Learning What a DUF1893 Domain Wants from a Helical Minibinder

The target is a DUF1893 domain-containing protein from Bacillota.

Target sequence: MAAFEQINRSNGTRSRDREQDGKSISLSLEVAREQIDSGWASVLVADGKVLDREKGRGIKPALLILQRMGQTAGRYPNLVFGDRVLGLAAFRLGALMGAEAMWGALVSQPVLTEAASRGIVVEGRKLVPSILNRAGDGLCPMEQLSAACESDTQFYTELVKKLQGSEAR

Starting binder sequence: QESAFAERFSRRLKVLALYEELFERRLKRGEKPSSVSLLNFALLLKETLPQYRRYFRRLGKNPSDEALRAIAARFRKAFLAAQ

Co-folded model of the target and the binder:
Amino acid sequence: MAAFEQINRSNGTRSRDREQDGKSISLSLEVAREQIDSGWASVLVADGKVLDREKGRGIKPALLILQRMGQTAGRYPNLVFGDRVLGLAAFRLGALMGAEAMWGALVSQPVLTEAASRGIVVEGRKLVPSILNRAGDGLCPMEQLSAACESDTQFYTELVKKLQGSEAR
Amino acid sequence: QESAFAERFSRRLKVLALYEELFERRLKRGEKPSSVSLLNFALLLKETLPQYRRYFRRLGKNPSDEALRAIAARFRKAFLAAQ
């Protein structure tokens, strides 16, 4: 109720809480961009401070951050996740972290659709139709796995199985 | 079910307001928002305004057409200013 009344009255004045959230998210998105631009593959930011970050390729940097920070990250308001390649796979992991906004150097079109549906802010440098495999002739395997899963939790479970199975073999 | 709808709707309004704030901050710095964020805002706006009247009717309220137009005008103004 308060949010709708706020919207109805907001032609004149914004609340201090909304302005502070916008400032915090704006600063954290800028920090995430800077971290990715400086060579980090994935980063988690709150209130302009880097909480965690990883280097590497593929989905593993985001997975490692989620595994280390999952419960702790959920305690931060205005959490921001950044990734060099923000496809549905990375997006699902960022959502599991509790990110309210995400930044991607590459952002796939399905991420925009999903973010709008969930109410997650997305910013980025370049929009692409999809995240492709290394050969460029098909969808990235992690994007395929993500698309086959109905929920973020299912995707996480299947991803962990896939990585553990790869190692054991 | 009704609670889940109200929660999703409130989240969308919050995100629209956050985008409005983010765009304003960038414009004050002489910067343009990215095409990524503009497209996401446009998708959010397109999805959210038809739900406004439905939400209030589920609460037993009938918002005026003038209130709906004011909300639509506010966020469309923010979108146009950010382009």
């Amino acid at each position: 109720m308060a949010a709708f009344e706020q919207i109805n009255r907001s032609n004149g004045t914004r609340s201090r809480d909304r302005e502070q959230d916008g400032k915090s998210i704006s600063l954290s998105l800028e920090v995430a961009r800077e971290q990715i631009d400086s060579g980090w593959a994935s980063v988690l930011v709150a209130d302009g401070k880097v909480l965690d970050r990883e280097k590497g390729r593929g989905i593993k940097p985001a997975l490692l951050i989620l595994q280390r920070m999952g419960q702790t990250a959920g305690r931060y308001p205005n959490l921001v996740f950044g990734d060099r390649v923000l496809g549905l796979a990375a997006f699902r992991l960022g959502a599991l972290m509790g990110a309210e906004a995400m930044w991607g150097a590459l952002v796939s079109q399905p991420v925009l659709t999903e973010a709008a549906s969930r109410g997650i802010v997305v910013e980025g440098r370049k929009l692409v139709p999809s995240i492709l495999n290394r050969a460029g002739d098909g969808l990235c395997p992690m994007e395929q796995l993500s698309a086959a899963c109905e929920s973020d939790t299912q995707f996480y479970t299947e991803l962990v199985k896939k990585l553990q199975g790869s190692e054991a073999r | 079910q009704e609670s889940a709808f109200a929660e999703r709707f409130s989240r969308r309004l919050k995100v629209l307001a956050l985008y409005e704030e983010l765009f304003e901050r960038r414009l004050k710095r002489g910067e343009k928002p990215s095409s990524v964020s503009l497209l996401n805002f446009a998708l959010l706006l397109k999805e959210t305004l038809p739900q406004y009247r439905r939400y209030f009717r589920r609460l037993g309220k009938n918002p005026s057409d003038e209130a709906l137009r004011a909300i639509a005008a506010r966020f469309r103004k923010a979108f146009l200013a950010a382009q």

The structures and the verdicts on binding below all come from computation; none has been measured in the laboratory.

Step 1. The first mutation is serine in place of Ile71, on helix 4 of the binder. In the starting design, which serves as the first reference, Ile71 makes only a marginal contact with the target's Asn8. The variant scores below the reference, so the starting design is kept. The model no longer finds a dependable placement for the binder, and Ser71 has no contacts that can be trusted. Serine is smaller and more polar than isoleucine, so lost hydrophobic packing is a plausible cause, although the slight contact with Asn8 cannot confirm it.

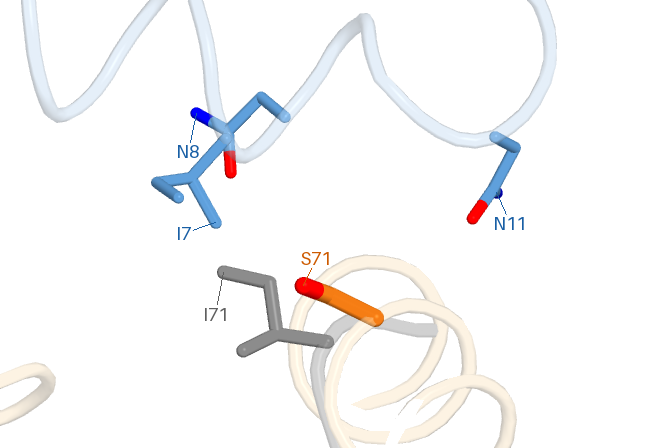
Ile71 (gray) and its replacement Ser71 (orange), with the variant laid onto the starting design's pose, near target residues Ile7, Asn8 and Asn11 (blue). Here and below, any dashes link polar atoms that lie close in one sampled model; a bond that most other predictions lack is treated as absent in the text.

Step 2. Lysine in place of Glu21 reverses a charge on helix 1. Glu21 forms a salt bridge with the target's Arg14, but it also lies close to the target's Glu19, which carries the same charge. Predicted binding is essentially unchanged, and the reference stays. Lys21 just reaches Glu19. Nearby, the binder's Glu24 loses its own salt bridge with Arg14 and Leu22 loses its packing on Ile25, while Arg25 gains a hydrogen bond to the backbone of Gly22. The likely reading is a trade: one favorable charge pairing goes, and so does one unfavorable one.

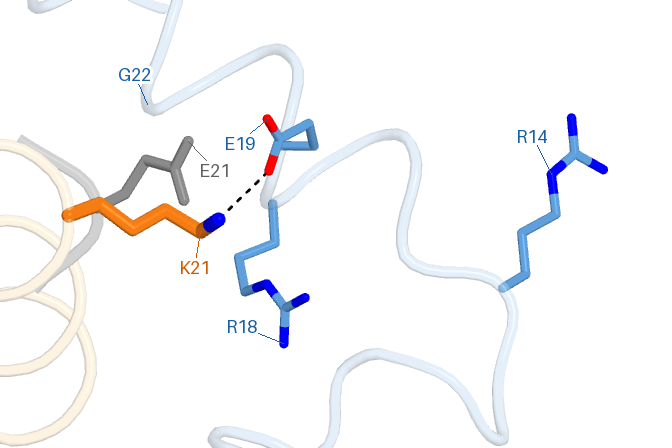
Lysine in place of Glu21, with target residues Arg14, Arg18, Glu19 and Gly22.

Step 3. Glycine in place of Phe75 removes an entire aromatic side chain from helix 4. In the reference, Phe75 has no steady contact with the target. Even so, the mutation is predicted to destabilize the complex, and it is not carried forward. The binder shifts: Arg11 now packs on Gly119, Leu22 on Leu29 and Glu47 on Ala116, while Glu21 and Glu24 both lose their salt bridges with Arg14. Because glycine is flexible and has no side chain to pack, the helix itself may suffer, but the target contacts do not show this directly.

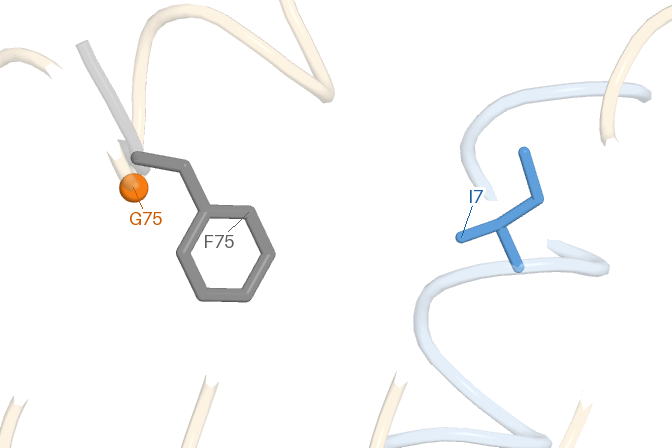
Glycine in place of Phe75, with target residue Ile7.

Step 4. Lysine in place of Leu44 puts a positive charge on helix 2, where leucine packs against Ala116 on a helix of the target. The variant is predicted to bind much more weakly, and the reference is retained. No reliable pose emerges, so no new contact can be described for Lys44. A charged side chain is poorly suited to a spot where a nonpolar one rested on alanine, which probably accounts for much of the loss.

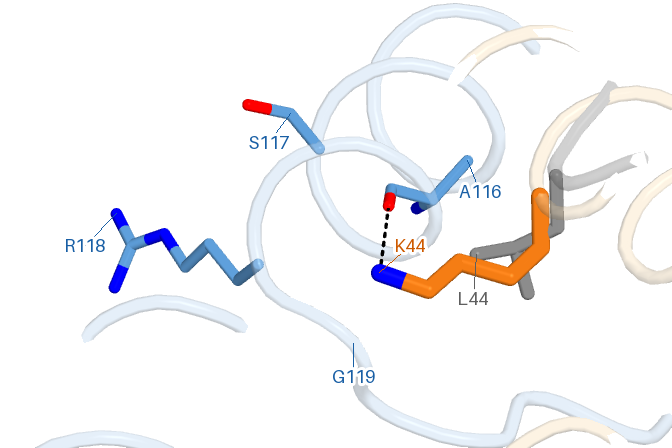
Lysine in place of Leu44, with target residues Ala116, Ser117, Arg118 and Gly119.

Step 5. Also on helix 2, tryptophan in place of Ser37 exchanges a small side chain for the largest one available. Ser37 packs on Glu123, in a strand of the target. The complex is predicted to be destabilized, and the starting design remains the reference. The modelled placement of the binder becomes unreliable, leaving no contacts to assign to Trp37. The probable difficulty is size: a site that holds serine against the target may have no room for an indole ring.

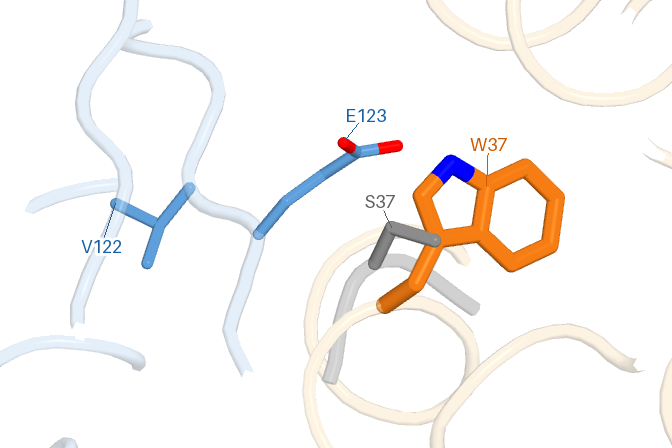
Tryptophan in place of Ser37, with target residues Val122 and Glu123.

Step 6. Alanine in place of Val36 trims a helix 2 side chain that touches much of the target's strand surface: Val107, Val122, Glu123, Gly124 and Leu127. Predicted binding is reduced, and the mutation is dropped. The model cannot place this variant with confidence, so whatever Ala36 touches is unknown. Alanine is still nonpolar but smaller, which suggests that valine's extra bulk is needed to fill the space.

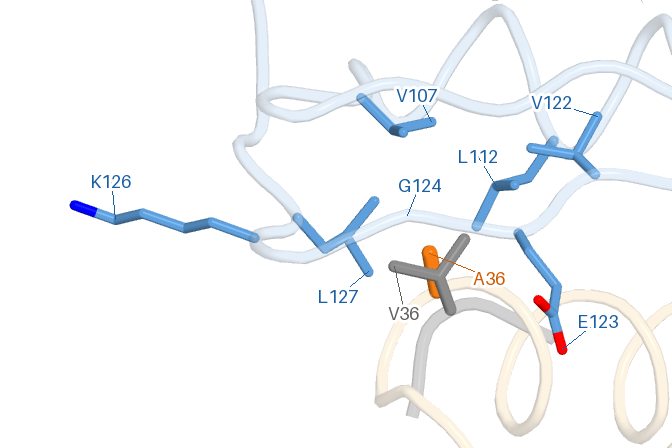
Alanine in place of Val36, with target residues Val107, Leu112, Val122, Glu123, Gly124, Lys126 and Leu127.

Step 7. Alanine in place of Lys14 removes a positive charge from helix 1. Lys14 has no steady contact with the target in the reference. The variant scores level with the reference, which is left as it was. Ala14 makes no steady contact either, and no other contact changes notably. The simplest inference is that the lysine contributes little here, so its loss costs little.

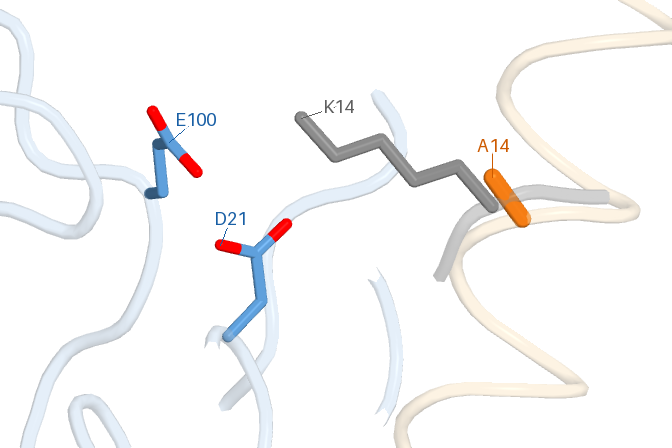
Alanine in place of Lys14, with target residues Asp21 and Glu100.

Step 8. Tyrosine in place of Val36 returns to the helix 2 position of step 6, this time with a larger side chain. The valine being replaced is the same one, packed on Val107, Val122, Glu123, Gly124 and Leu127. The mutation is predicted to destabilize the complex severely, and the reference again stands. No trustworthy pose is found for Tyr36. Since both a smaller and a larger side chain lower the prediction here, the pocket probably favors something close to valine in size.

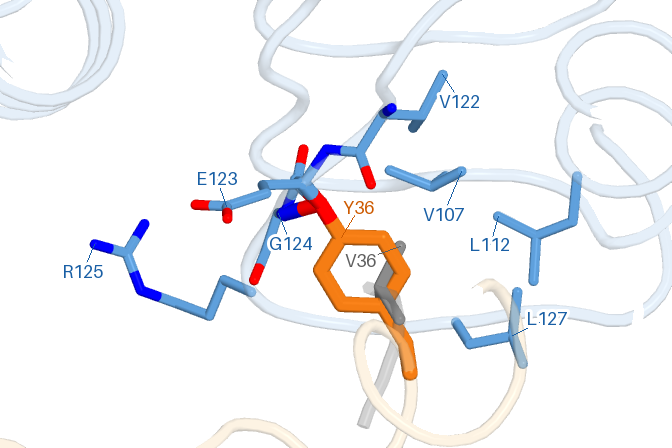
Tyrosine in place of Val36, with target residues Val107, Leu112, Val122, Glu123, Gly124, Arg125 and Leu127.

Step 9. Phenylalanine in place of Leu59, on helix 3, swaps one hydrophobic side chain for a bulkier aromatic one. Leu59 only grazes the target's Met1. Predicted binding is unchanged within the resolution of the comparison, so the reference stays. Phe59 makes no steady contact with the target. Elsewhere, Leu22 gains packing on Leu29, and Glu21 and Glu24 lose their salt bridges with Arg14. The site is probably too far toward the edge of the interface for this change to matter.

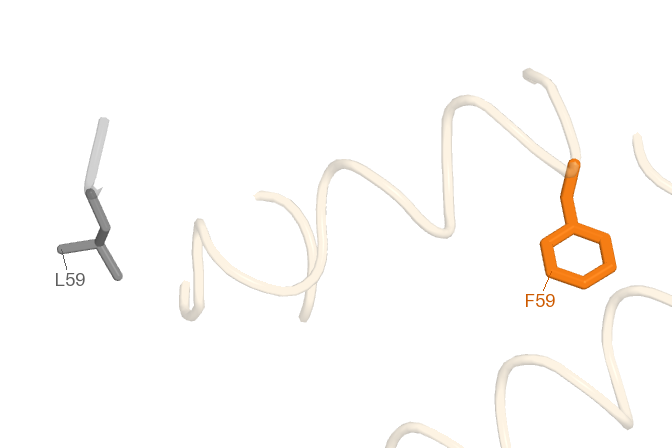
Phenylalanine in place of Leu59, with the old binder laid onto the new pose; no target residue is close enough to be drawn.

Step 10. Tyrosine in place of Arg26 removes a positive charge from helix 1, where arginine forms a salt bridge with the target's Glu123. The variant and the reference come out about equal, and the reference is kept. Tyr26 hydrogen-bonds to Glu123 instead. The pose also shifts, bringing Tyr52 and Phe56 onto Ile7, while the salt bridges from Glu21 and Glu24 to Arg14 disappear. A polar link to Glu123 survives, which may be why losing the charge is tolerated.

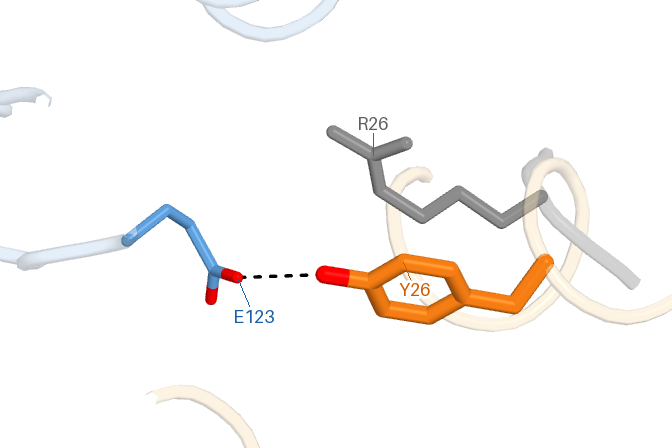
Tyrosine in place of Arg26, with target residue Glu123.

Step 11. Leucine in place of Lys61 makes a loop position of the binder hydrophobic. Lys61 packs on Met1, at the start of the target chain. The change leaves predicted binding about where it was, and it is not adopted. Leu61 has no steady contact with the target. The salt bridges from Glu21 and Glu24 to Arg14 are lost, as is the hydrogen bond from Ser34 to the backbone of Gly124. The contact with Met1 therefore appears to contribute little.

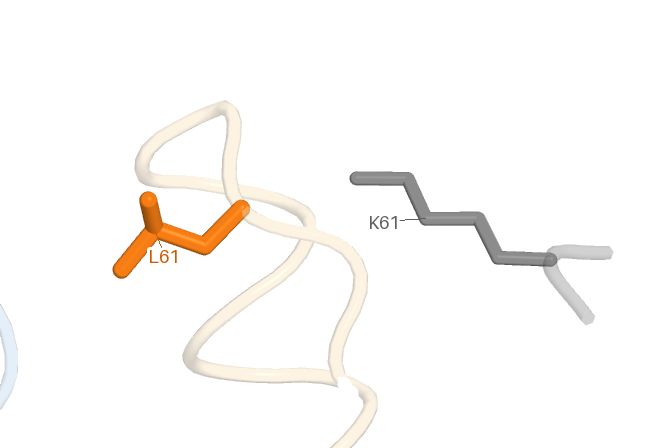
Leucine in place of Lys61, with the old binder laid onto the new pose; no target residue is close enough to be drawn.

Step 12. Methionine in place of Arg29 gives helix 1 an uncharged, flexible side chain. Arg29 makes only slight contact with Ser26 and Glu30 on the target. No clear difference in predicted binding results, and the reference remains. Met29 has no steady contact, and Glu21 and Glu24 again lose their salt bridges with Arg14. With so little contact at the outset, arginine probably had little to lose in this pose.

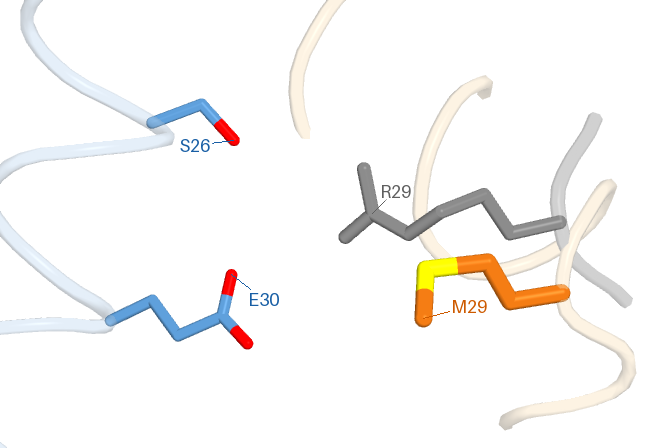
Methionine in place of Arg29, with target residues Ser26 and Glu30.

Step 13. Valine in place of Leu39 shortens a hydrophobic side chain on helix 2. Leu39 lightly touches Leu112 and Leu127 on the target. The variant scores about the same as the reference, which carries on unchanged. Val39 packs on Leu112, and Val36 now does so as well, while the salt bridges from Glu21 and Glu24 to Arg14 are gone. Both side chains are nonpolar, which likely explains why either suits this greasy neighborhood.

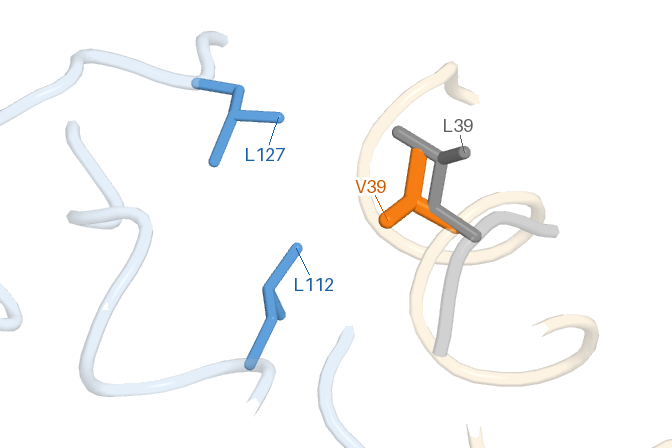
Valine in place of Leu39, with target residues Leu112 and Leu127.

Step 14. Histidine in place of Arg26 revisits the helix 1 position of step 10, where arginine has its salt bridge with Glu123. Predicted binding is once more unchanged, and the starting design continues as the reference. His26 hydrogen-bonds to Glu123. Leu22 moves its packing from Ile25 to Leu29, Arg25 gains packing on Ser26, and the salt bridges from Glu21 and Glu24 to Arg14 are lost. As with tyrosine, a polar side chain that still reaches Glu123 seems to be sufficient.

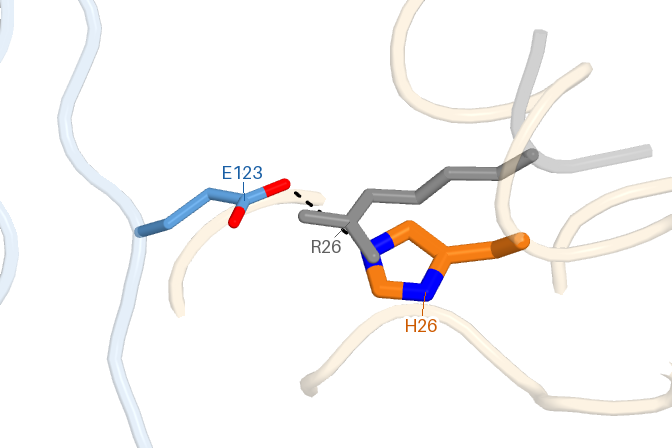
Histidine in place of Arg26, with target residue Glu123.

Step 15. Alanine in place of Asn40 removes a polar group from the middle of helix 2. Asn40 packs on Leu112 and hydrogen-bonds to the backbone of Ile120. The variant is predicted to bind more tightly than the starting design, and it becomes the new reference. Ala40 only brushes Leu112 and Val122. The pose shifts so that Leu16 packs on Phe4 and Leu22 on Leu29, while Glu21 and Glu24 lose their salt bridges with Arg14. A small nonpolar side chain may sit more comfortably beside leucine and valine than a polar one, enough to outweigh the lost hydrogen bond.

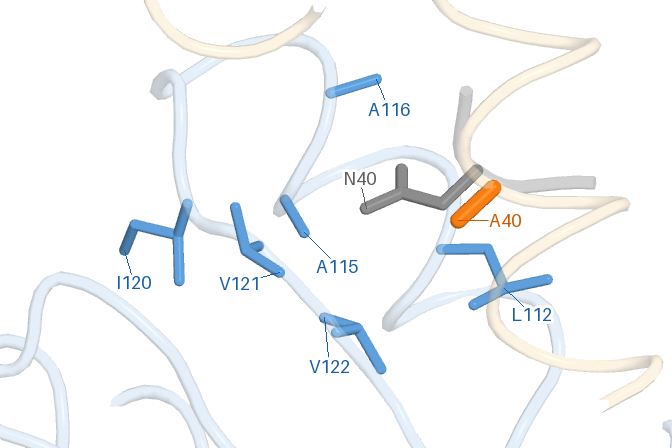
Alanine in place of Asn40, with target residues Leu112, Ala115, Ala116, Ile120, Val121 and Val122.

Step 16. Isoleucine in place of Tyr52, on helix 3, is made in the design that already carries Ala40. Tyr52 packs on the target's Ile7. The mutation is predicted to stabilize the complex by a large margin, and it is carried forward. Yet Ile52 has no steady contact with the target, Leu16 loses its packing on Phe4, and Lys14 comes close to Arg18, which has the same charge. These contacts do not explain the gain. A benefit within the binder itself is possible but not shown.

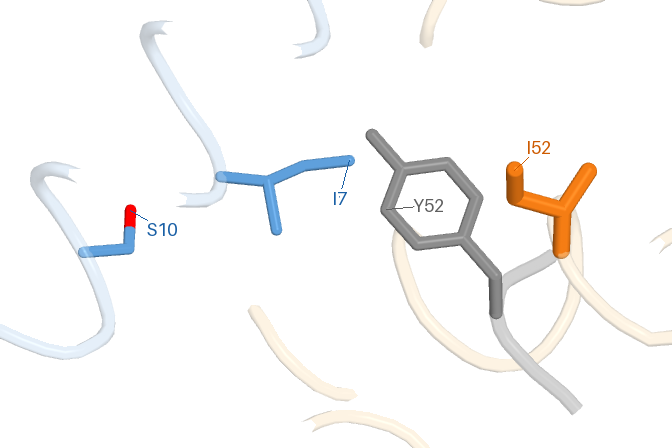
Isoleucine in place of Tyr52, with target residues Ile7 and Ser10.

The best design overall is therefore the starting binder with alanine at position 40 and isoleucine at position 52, and it is predicted to bind far more tightly than the starting design.

Final binder sequence: QESAFAERFSRRLKVLALYEELFERRLKRGEKPSSVSLLAFALLLKETLPQIRRYFRRLGKNPSDEALRAIAARFRKAFLAAQ

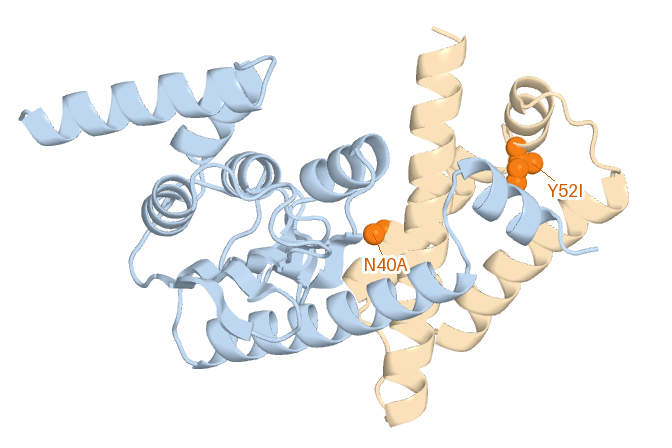
The whole final complex, with the target in pale blue, the binder in pale orange and the side chains that differ from the start shown as orange spheres.

What this target wants from a binder, so far as the predictions show, is a closely fitted hydrophobic face with polar contacts around it. Helix 2 carries the most sensitive part. Position 36 favors valine against the strand residues around Val107, Gly124 and Leu127; both alanine and tyrosine lower the prediction. Position 44 calls for a nonpolar side chain on Ala116, and lysine is to be avoided. Position 37 favors a small residue beside Glu123 over tryptophan. Position 40 favors alanine over asparagine, even at the price of a hydrogen bond, while position 39 accepts leucine or valine near Leu112.

On helix 1, position 26 needs a polar side chain that can reach Glu123: arginine, tyrosine and histidine performed alike in the starting design. In the final model, Arg26 forms salt bridges with both Glu123 and Glu30, and Arg29 also pairs with Glu30, so the earlier tolerance at these positions may not hold there. The salt bridges to Arg14 look dispensable, since they vanish in several variants that hold their level and in one that improves.

Away from the center, the predictions favor keeping hydrophobic residues at positions 71 and 75, where serine and glycine respectively do harm. In the final model Phe75 does pack on Phe4. Isoleucine is strongly favored over tyrosine at position 52, for reasons the contacts leave open. Changes at positions 14, 21, 59 and 61 made little difference in the starting design, so they offer freedom more than leverage.